# Redesigning a nanobody against the ribonuclease P protein component, one mutation at a time

Our target was the ribonuclease P protein component from Gammaproteobacteria, and our binder was a nanobody.

Target sequence: MTGKRYPRSLRLLTPADFKRVMDGAVFKASQGSFLLLARPSESGNSRIGFIIAKKKVRLAVDRNRIKRCVRDDFRLMNSELPAMDIVFLARQDLSVIDNMTLHDNCRDALRKLARKARQQPSQESPPQPS

Starting nanobody, numbered straight along the chain: QVQLQESGGGLVQAGGSLRLSCAASGRADILLLMGWFRQAPGKEREFVAAVWLDYDSTYYADSVKGRFTISRDNAKNTVFLQMNSLKPEDTAVYYCAGGDDWVPRPTARSFNYWGKGTQVTVSS

Here is the predicted structure of the unmutated complex.
Amino acid sequence: MTGKRYPRSLRLLTPADFKRVMDGAVFKASQGSFLLLARPSESGNSRIGFIIAKKKVRLAVDRNRIKRCVRDDFRLMNSELPAMDIVFLARQDLSVIDNMTLHDNCRDALRKLARKARQQPSQESPPQPS
Amino acid sequence: QVQLQESGGGLVQAGGSLRLSCAASGRADILLLMGWFRQAPGKEREFVAAVWLDYDSTYYADSVKGRFTISRDNAKNTVFLQMNSLKPEDTAVYYCAGGDDWVPRPTARSFNYWGKGTQVTVSS
Repeated sequence: MTGKRYPRSLRLLTPADFKRVMDGAVFKASQGSFLLLARPSESGNSRIGFIIAKKKVRLAVDRNRIKRCVRDDFRLMNSELPAMDIVFLARQDLSVIDNMTLHDNCRDALRKLARKARQQPSQESPPQPS
Repeated sequence: QVQLQESGGGLVQAGGSLRLSCAASGRADILLLMGWFRQAPGKEREFVAAVWLDYDSTYYADSVKGRFTISRDNAKNTVFLQMNSLKPEDTAVYYCAGGDDWVPRPTARSFNYWGKGTQVTVSS
């Protein structure tokens, strides 16, 4: 066990990946205590990264619990999403929210994101000439 | 519900350096973004620099890149602007600004909280 291999999550945490989303996100879904920010993915698969500051969620065990819940929902809903790079951004202390509520809010936010992404078909389909 | 207080302004000769501080108080934990703007006499307020508080990403106006550095001390809810190689055209009132929501391209409208400003004067 070396610390080098554990940062495989670096693909979700590389400064370039996060900067690309933070500068170029076109979809936002808010759930009060967190935001999902997203832009189309060039890789054909969706990816998710996390910004959960210690100032907002103090205990590492809680930050890891939140990440695990959100990754599970993301993985299960992946086929329903257009390919997007997504950043989960904590706004408040999420540790006070039980797992059932966190899952409900996360699934709702992911569905909102998917709906917003599908609402841009006019960007890719020919406009109706009328 | 968030108060911002600048300090560190003053008079400095051209080529010199100055460090501004901005302390956030009240409900400072809601801030996602902090930055600096400046306004010279007779000009509109312009963006100088910004930093995401929960993620290490910084932004600079072209006019200050390479000379100014924005940094933070999260333990103290404080953001700094290190200004090096100062020029007379950097003379302005510098305002600390804070935002509590994400926006794709920060402008003055992206910031909800503003300090009272601190004067920086660069003389020859």

Everything I report here, structures and binding effects alike, was computed; nothing was measured at the bench.

## L32->P

The first mutant replaced L32, in CDR1, with proline. Given L32->P, the model would expect binding that is greatly diminished relative to the current lead, which at this point was the starting design. L32 had made only light contact with the target's L35, K56 and L89. With proline there, the model could not settle on a reliable pose, so there were no new contacts to read. Proline stiffens a backbone, and that may have disturbed the loop more than the loss of a few light contacts would suggest. L32 stayed.

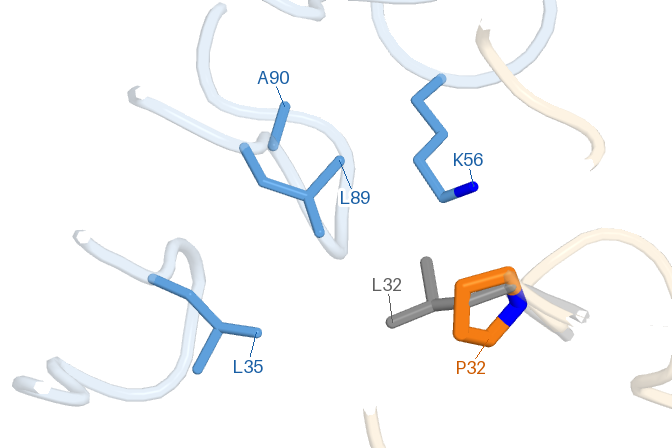
Close-up of L32->P, the mutant laid onto the earlier design's pose, with the old side chain in gray, the new one in orange and target residues L35, K56, L89 and A90 in blue. In every panel, a dashed line is a polar contact in that particular model; the text counts only contacts that most of the models share.

## W102->T

Next came W102, in CDR3, mutated to threonine. With W102->T in place, the binder was predicted to underperform the current lead by a wide margin. The tryptophan had packed against M22, A25 and L37 of the target, a greasy patch shared between a helix, a loop and a strand. Threonine is small and partly polar, and the model found no dependable pose for it. The likely reason is that it was too small to cover that patch. The tryptophan stayed.

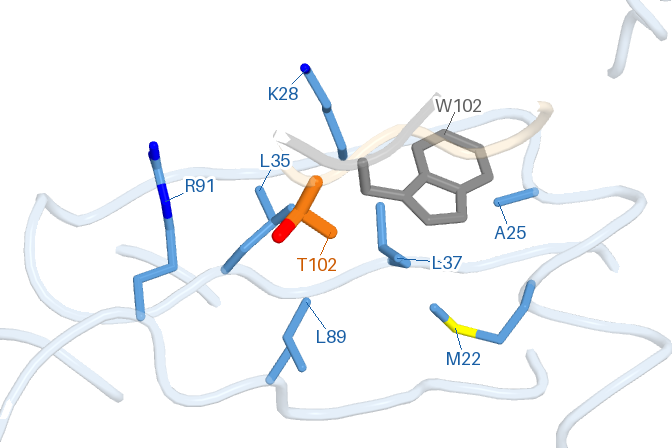
Close-up of W102->T with target residues M22, A25, K28, L35, L37, L89 and R91.

## S57->D

Then we moved to CDR2, where S57 became aspartate. Predicted binding after S57->D was stronger, and this mutant became the current lead. The serine had made no lasting contact with the target. The aspartate formed a salt bridge with K19, on a target helix, though it also sat near D23, which carries the same negative charge. The gain presumably came from the new attraction to K19 outweighing the repulsion from D23. From here on, position 57 was aspartate.

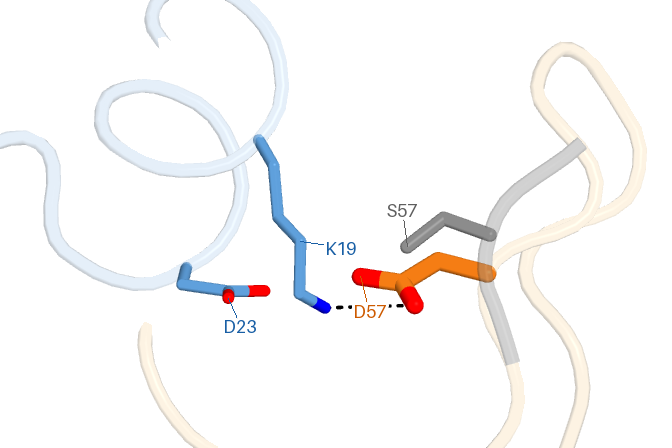
Close-up of S57->D with target residues K19 and D23.

## L32->V

Back in CDR1, L32 was trimmed to valine. When you put L32->V into the binder, predicted affinity for the target falls, though not as drastically as with proline. The leucine had rested lightly on K56 and L89; the valine packed against R91 instead, and the whole pose shifted. L53 gained a backbone hydrogen bond to K55, and D54 now packed on K56 and R91. In exchange, D54 lost its packing on A53, and D57 lost both its salt bridge with K19 and its uncomfortable closeness to D23. Losing the K19 salt bridge probably contributed, but with so much moving at once I wouldn't pin the result on one contact. The lead kept its leucine.

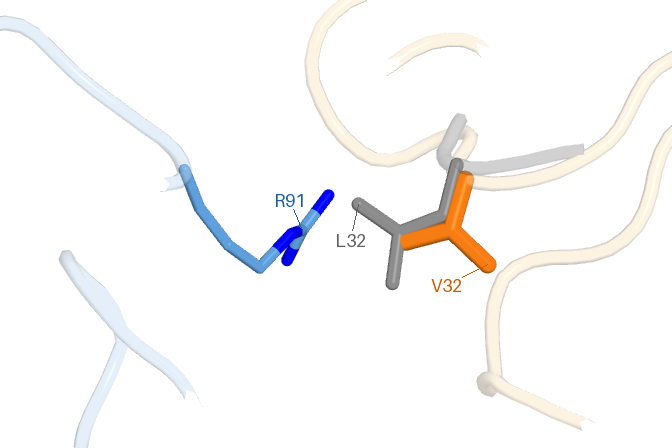
Close-up of L32->V, the old binder laid onto the new pose, with target residue R91.

## D57->F

This mutant put phenylalanine where the new aspartate sat. Given D57->F, the model would expect binding that is much diminished. D57 had been paired with the target's K19, with D23 close by. Phenylalanine carries no charge, so it could not keep that salt bridge, and the model gave no trustworthy pose to show what it did instead. A large greasy side chain seems a poor match for a spot flanked by two charged residues. The aspartate was retained.

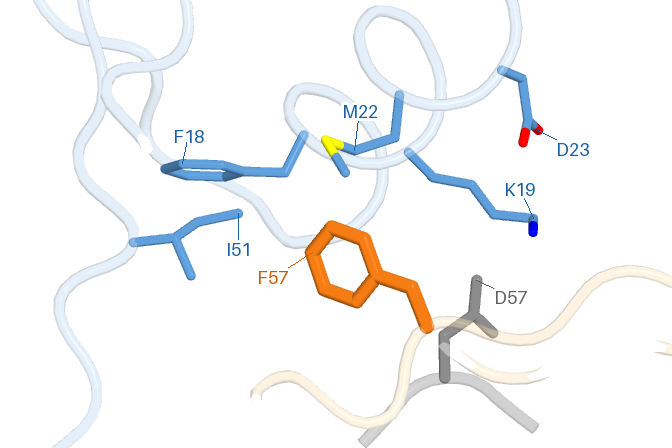
Close-up of D57->F with target residues F18, K19, M22, D23 and I51.

## Y55->F

Y55, also in CDR2, was changed to phenylalanine, which amounts to removing one hydroxyl group. With Y55->F in place, the binder was predicted to fall far short of the current lead. The tyrosine had packed on M22 and I51, a helix residue and a strand residue of the target. Phenylalanine is aromatic too, so you might expect it to do the same, yet the model reached no clear pose. The recorded contacts don't explain so large a drop; all we can say is that the ring alone did not seem to be enough. Y55 stayed.

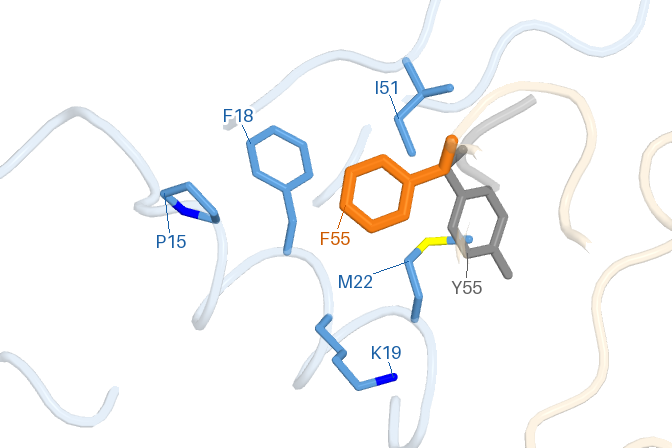
Close-up of Y55->F with target residues P15, F18, K19, M22 and I51.

## Y55->R

At the same position, the next mutant carried arginine. Predicted binding after Y55->R was far weaker. Again the tyrosine's packing on M22 and I51 was at stake, and again no pose emerged that we could rely on. Here the chemistry offers a plainer inference: arginine is charged and has no aromatic ring, so it is poorly suited to resting on two hydrophobic side chains. The lead was unchanged.

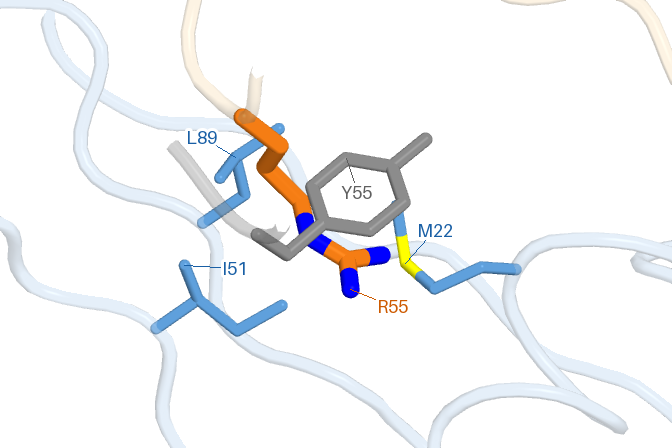
Close-up of Y55->R with target residues M22, I51 and L89.

## Y55->W

The same position then received tryptophan. When you put Y55->W into the binder, predicted affinity for the target rises, and the mutant became the current lead. W55 kept the packing on M22 and I51 and extended it to L89, on a neighboring part of the target surface. Elsewhere, L31 gained a backbone hydrogen bond to K56, and the side chain of W102 gained one to the backbone of M22. The larger aromatic surface is a reasonable explanation, perhaps helped by those two extra bonds. W55 was carried forward.

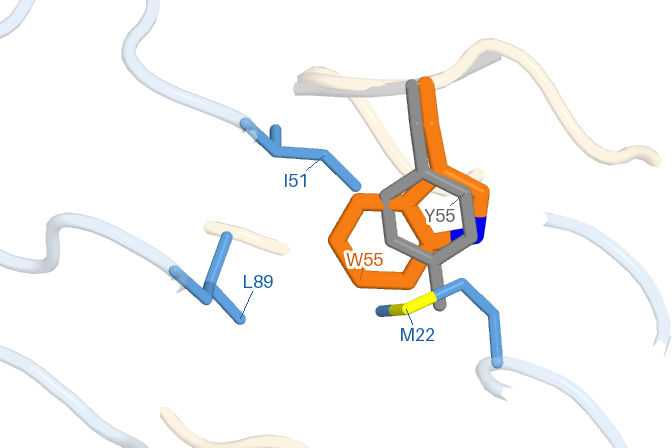
Close-up of Y55->W with target residues M22, I51 and L89.

## D101->E

In CDR3, D101 was lengthened to glutamate, keeping the negative charge. Given D101->E, the model would expect binding that is diminished. The aspartate had formed a salt bridge with K28, on a target strand. The glutamate formed one with R91, in a loop, and L31 lost its backbone hydrogen bond to K56. So the charge still found a partner, just a different one. The longer side chain probably suited the original pairing less well. D101 stayed.

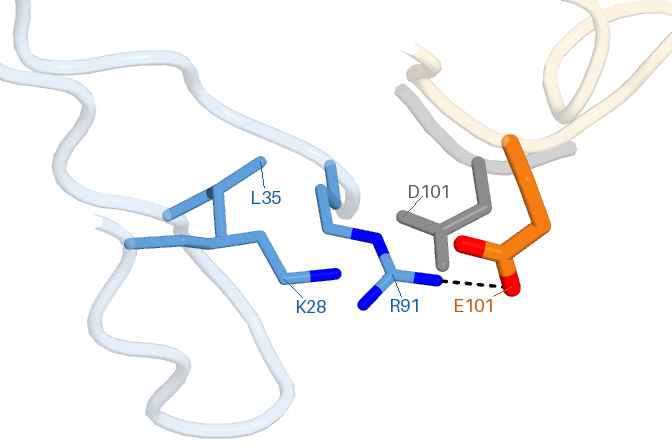
Close-up of D101->E with target residues K28, L35 and R91.

## L32->V, with D57 and W55 present

We had seen this mutation before, but now it was tested on a lead that also had W55. With L32->V in place, the binder was predicted to underperform the current lead, and by a large margin this time. L32 had been lightly touching K56, L89 and A90. For the valine, the model offered no pose worth interpreting. Valine is still hydrophobic but smaller, so the leucine's extra reach may matter here. The leucine remained.

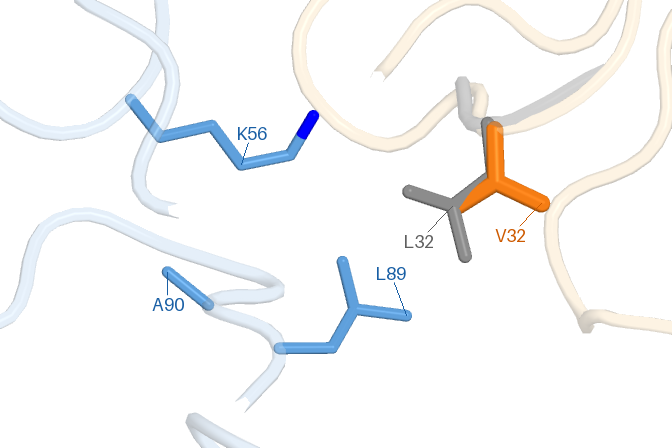
Close-up of L32->V, the mutant laid onto the earlier design's pose, with target residues K56, L89 and A90.

## L32->Y

If smaller was one question, larger was another: L32 became tyrosine. Predicted binding after L32->Y was far weaker. The same light contacts with K56, L89 and A90 were the starting point, and once more the model did not commit to a pose. Tyrosine is bulkier and brings a polar hydroxyl, either of which could be unwelcome beside L89 and A90. The lead kept L32.

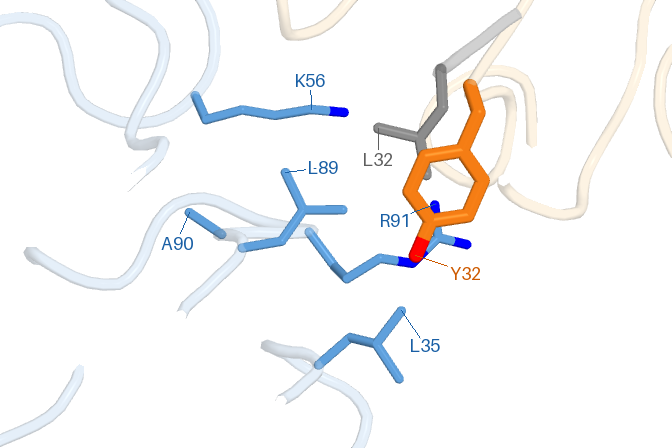
Close-up of L32->Y with target residues L35, K56, L89, A90 and R91.

## D54->E

D54, in CDR2, was likewise extended to glutamate. When you put D54->E into the binder, predicted affinity for the target falls. Locally, nothing seemed to change: both residues packed on A53 and formed a salt bridge with K56, both in a target loop. The losses were elsewhere. L31 gave up its backbone hydrogen bond to K56, and W102 no longer packed on M22. Perhaps the extra length nudged the neighboring contacts out of place. D54 stayed.

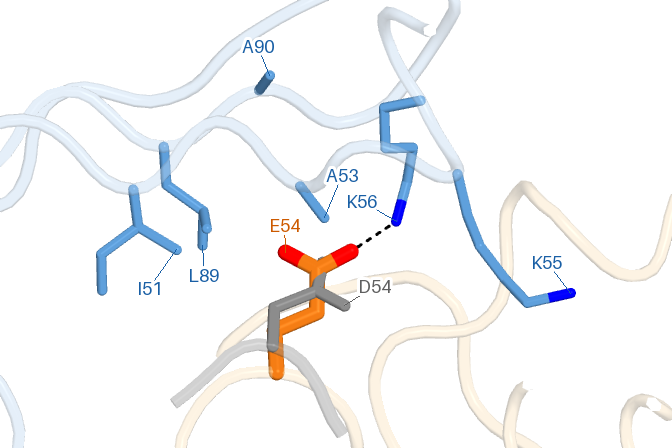
Close-up of D54->E with target residues I51, A53, K55, K56, L89 and A90.

## D100->N

In CDR3, D100 became asparagine, which is almost the same size but has no charge. Given D100->N, the model would expect binding that is improved, and this mutant became the current lead. Yet the recorded contact was identical before and after: a hydrogen bond from the residue's backbone to the target's R91. The contacts therefore don't account for the gain. It is even a little surprising, since a negative charge near an arginine would usually be welcome. N100 was carried forward.

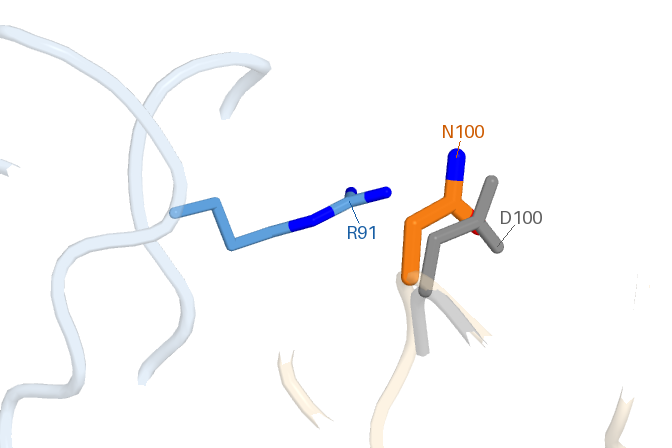
Close-up of D100->N with target residue R91.

## Y59->K

Y59, near the end of CDR2, was changed to lysine. With Y59->K in place, the binder was predicted to match the current lead. The tyrosine had only grazed D23. The lysine formed a salt bridge with D23, but it also came close to K19, which shares its positive charge. Attraction and repulsion may roughly have canceled. With nothing gained, the lead kept Y59.

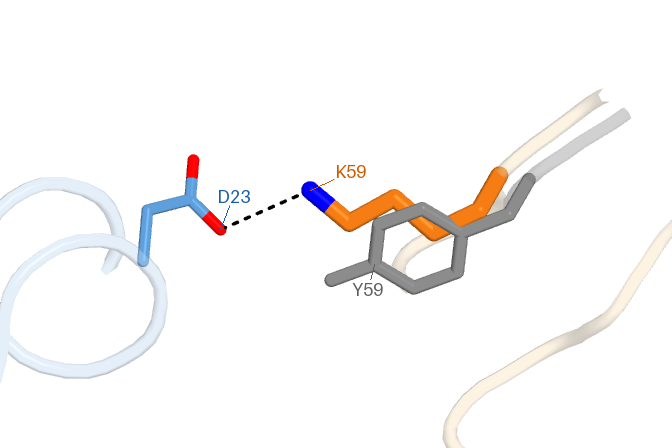
Close-up of Y59->K with target residue D23.

## W55->F

We returned to position 55, this time replacing the tryptophan with phenylalanine. Predicted binding after W55->F was far weaker. Phenylalanine still packed on M22 and I51 but lost the contact with L89. Y59 picked up a hydrogen bond to D23, which evidently did not make up for it. The smaller ring covering less of the hydrophobic surface is the likely reason. W55 stayed.

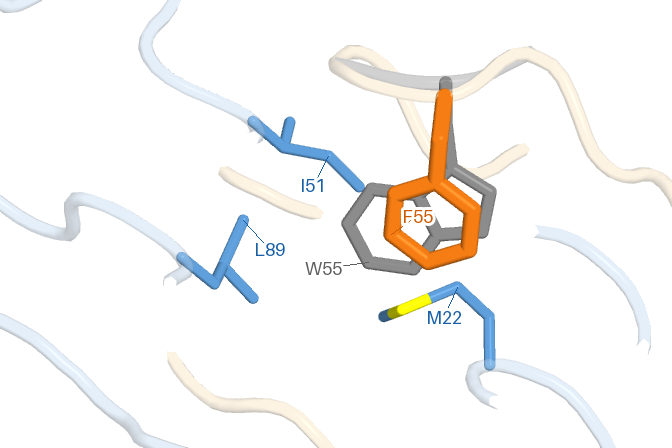
Close-up of W55->F with target residues M22, I51 and L89.

## W102->F

The other interface tryptophan, W102, got the same replacement. When you put W102->F into the binder, predicted affinity for the target falls, though less severely than with threonine. Phenylalanine kept the packing on M22 and L37 and the backbone hydrogen bond to K28. It lost the packing on A25 and K28, and the side-chain hydrogen bond to the backbone of M22, which phenylalanine cannot make. Less surface and one missing bond fit the result. W102 stayed.

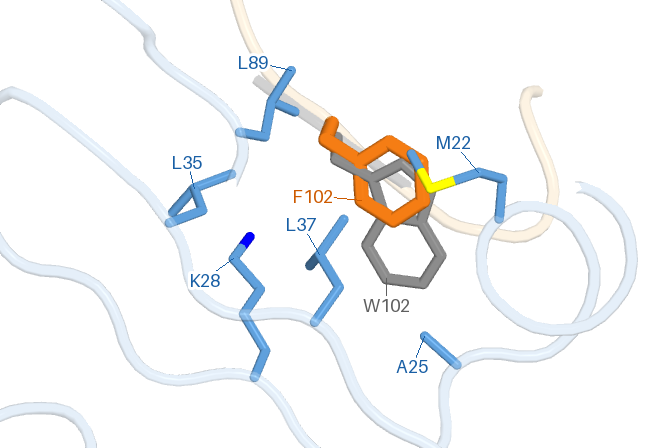
Close-up of W102->F with target residues M22, A25, K28, L35, L37 and L89.

## Y59->M

Here Y59 became methionine. Given Y59->M, the model would expect binding that is essentially unaltered. The tyrosine's slight touch on D23 disappeared, and methionine made no lasting contact of its own. Since so little was there to lose, the flat result is unsurprising. The lead did not change.

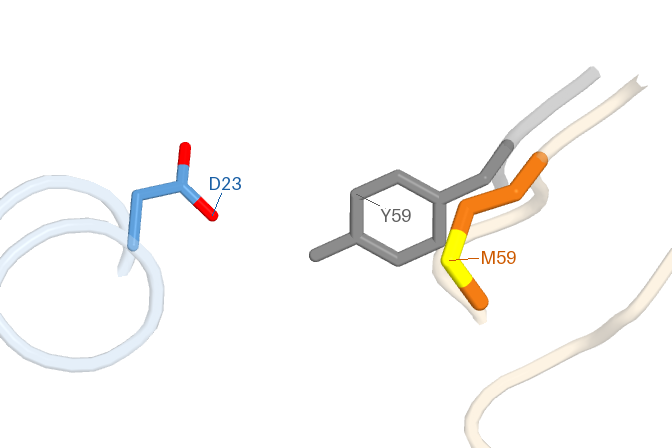
Close-up of Y59->M with target residue D23.

## R109->H

R109, in CDR3, was mutated to histidine. With R109->H in place, the binder was predicted to perform on a par with the current lead. Neither side chain made a steady contact with the target, which fits the lack of any clear effect. R109 stayed.

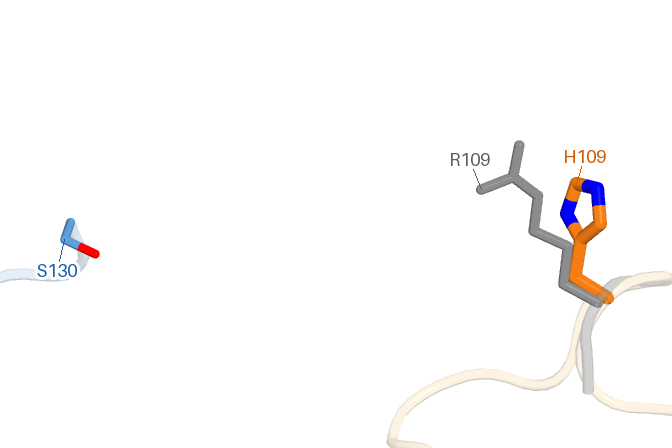
Close-up of R109->H with target residue S130.

## The final design

The overall best was therefore the mutant carrying S57->D, Y55->W and D100->N together. It was predicted to bind far better than the starting nanobody.

Final nanobody: QVQLQESGGGLVQAGGSLRLSCAASGRADILLLMGWFRQAPGKEREFVAAVWLDWDDTYYADSVKGRFTISRDNAKNTVFLQMNSLKPEDTAVYYCAGGNDWVPRPTARSFNYWGKGTQVTVSS

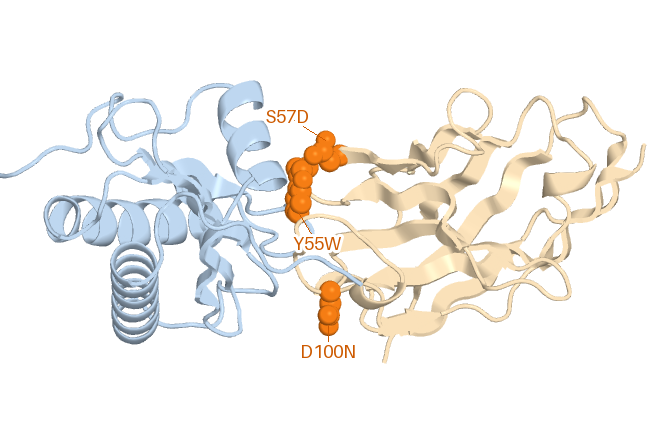
The whole final complex, with the target in pale blue, the binder in pale orange and the side chains that differ from the start as orange spheres.

## What this target wants from a binder

The predictions favor two broad aromatic side chains on the target's hydrophobic surface. At position 55, tryptophan covered M22, I51 and L89; tyrosine was acceptable, while phenylalanine and arginine fared badly. At position 102, tryptophan packed around M22, A25 and L37 and also bonded to the backbone of M22. Phenylalanine did part of that job, and threonine fared much worse.

Around that surface, the target presents positive charges, and the predictions favor aspartates to meet them: D57 for K19, D54 for K56 and D101 for K28. Length seems to matter as well as charge, because glutamate was worse at both 54 and 101. At 57, both serine and phenylalanine trailed aspartate. Negative charge is not a blanket rule, though: at 100, uncharged asparagine was favored over aspartate, for reasons the contacts don't reveal.

Leucine at 32 deserves respect despite its modest contacts, since proline, valine and tyrosine were all predicted to weaken binding. Positions 59 and 109 look tolerant of the few changes tried, so they offer freedom but, so far, no predicted gain.

So, for a binder to this site, the predictions favor keeping the wide aromatics and the short acids, and avoiding small or charged replacements where the tryptophans sit.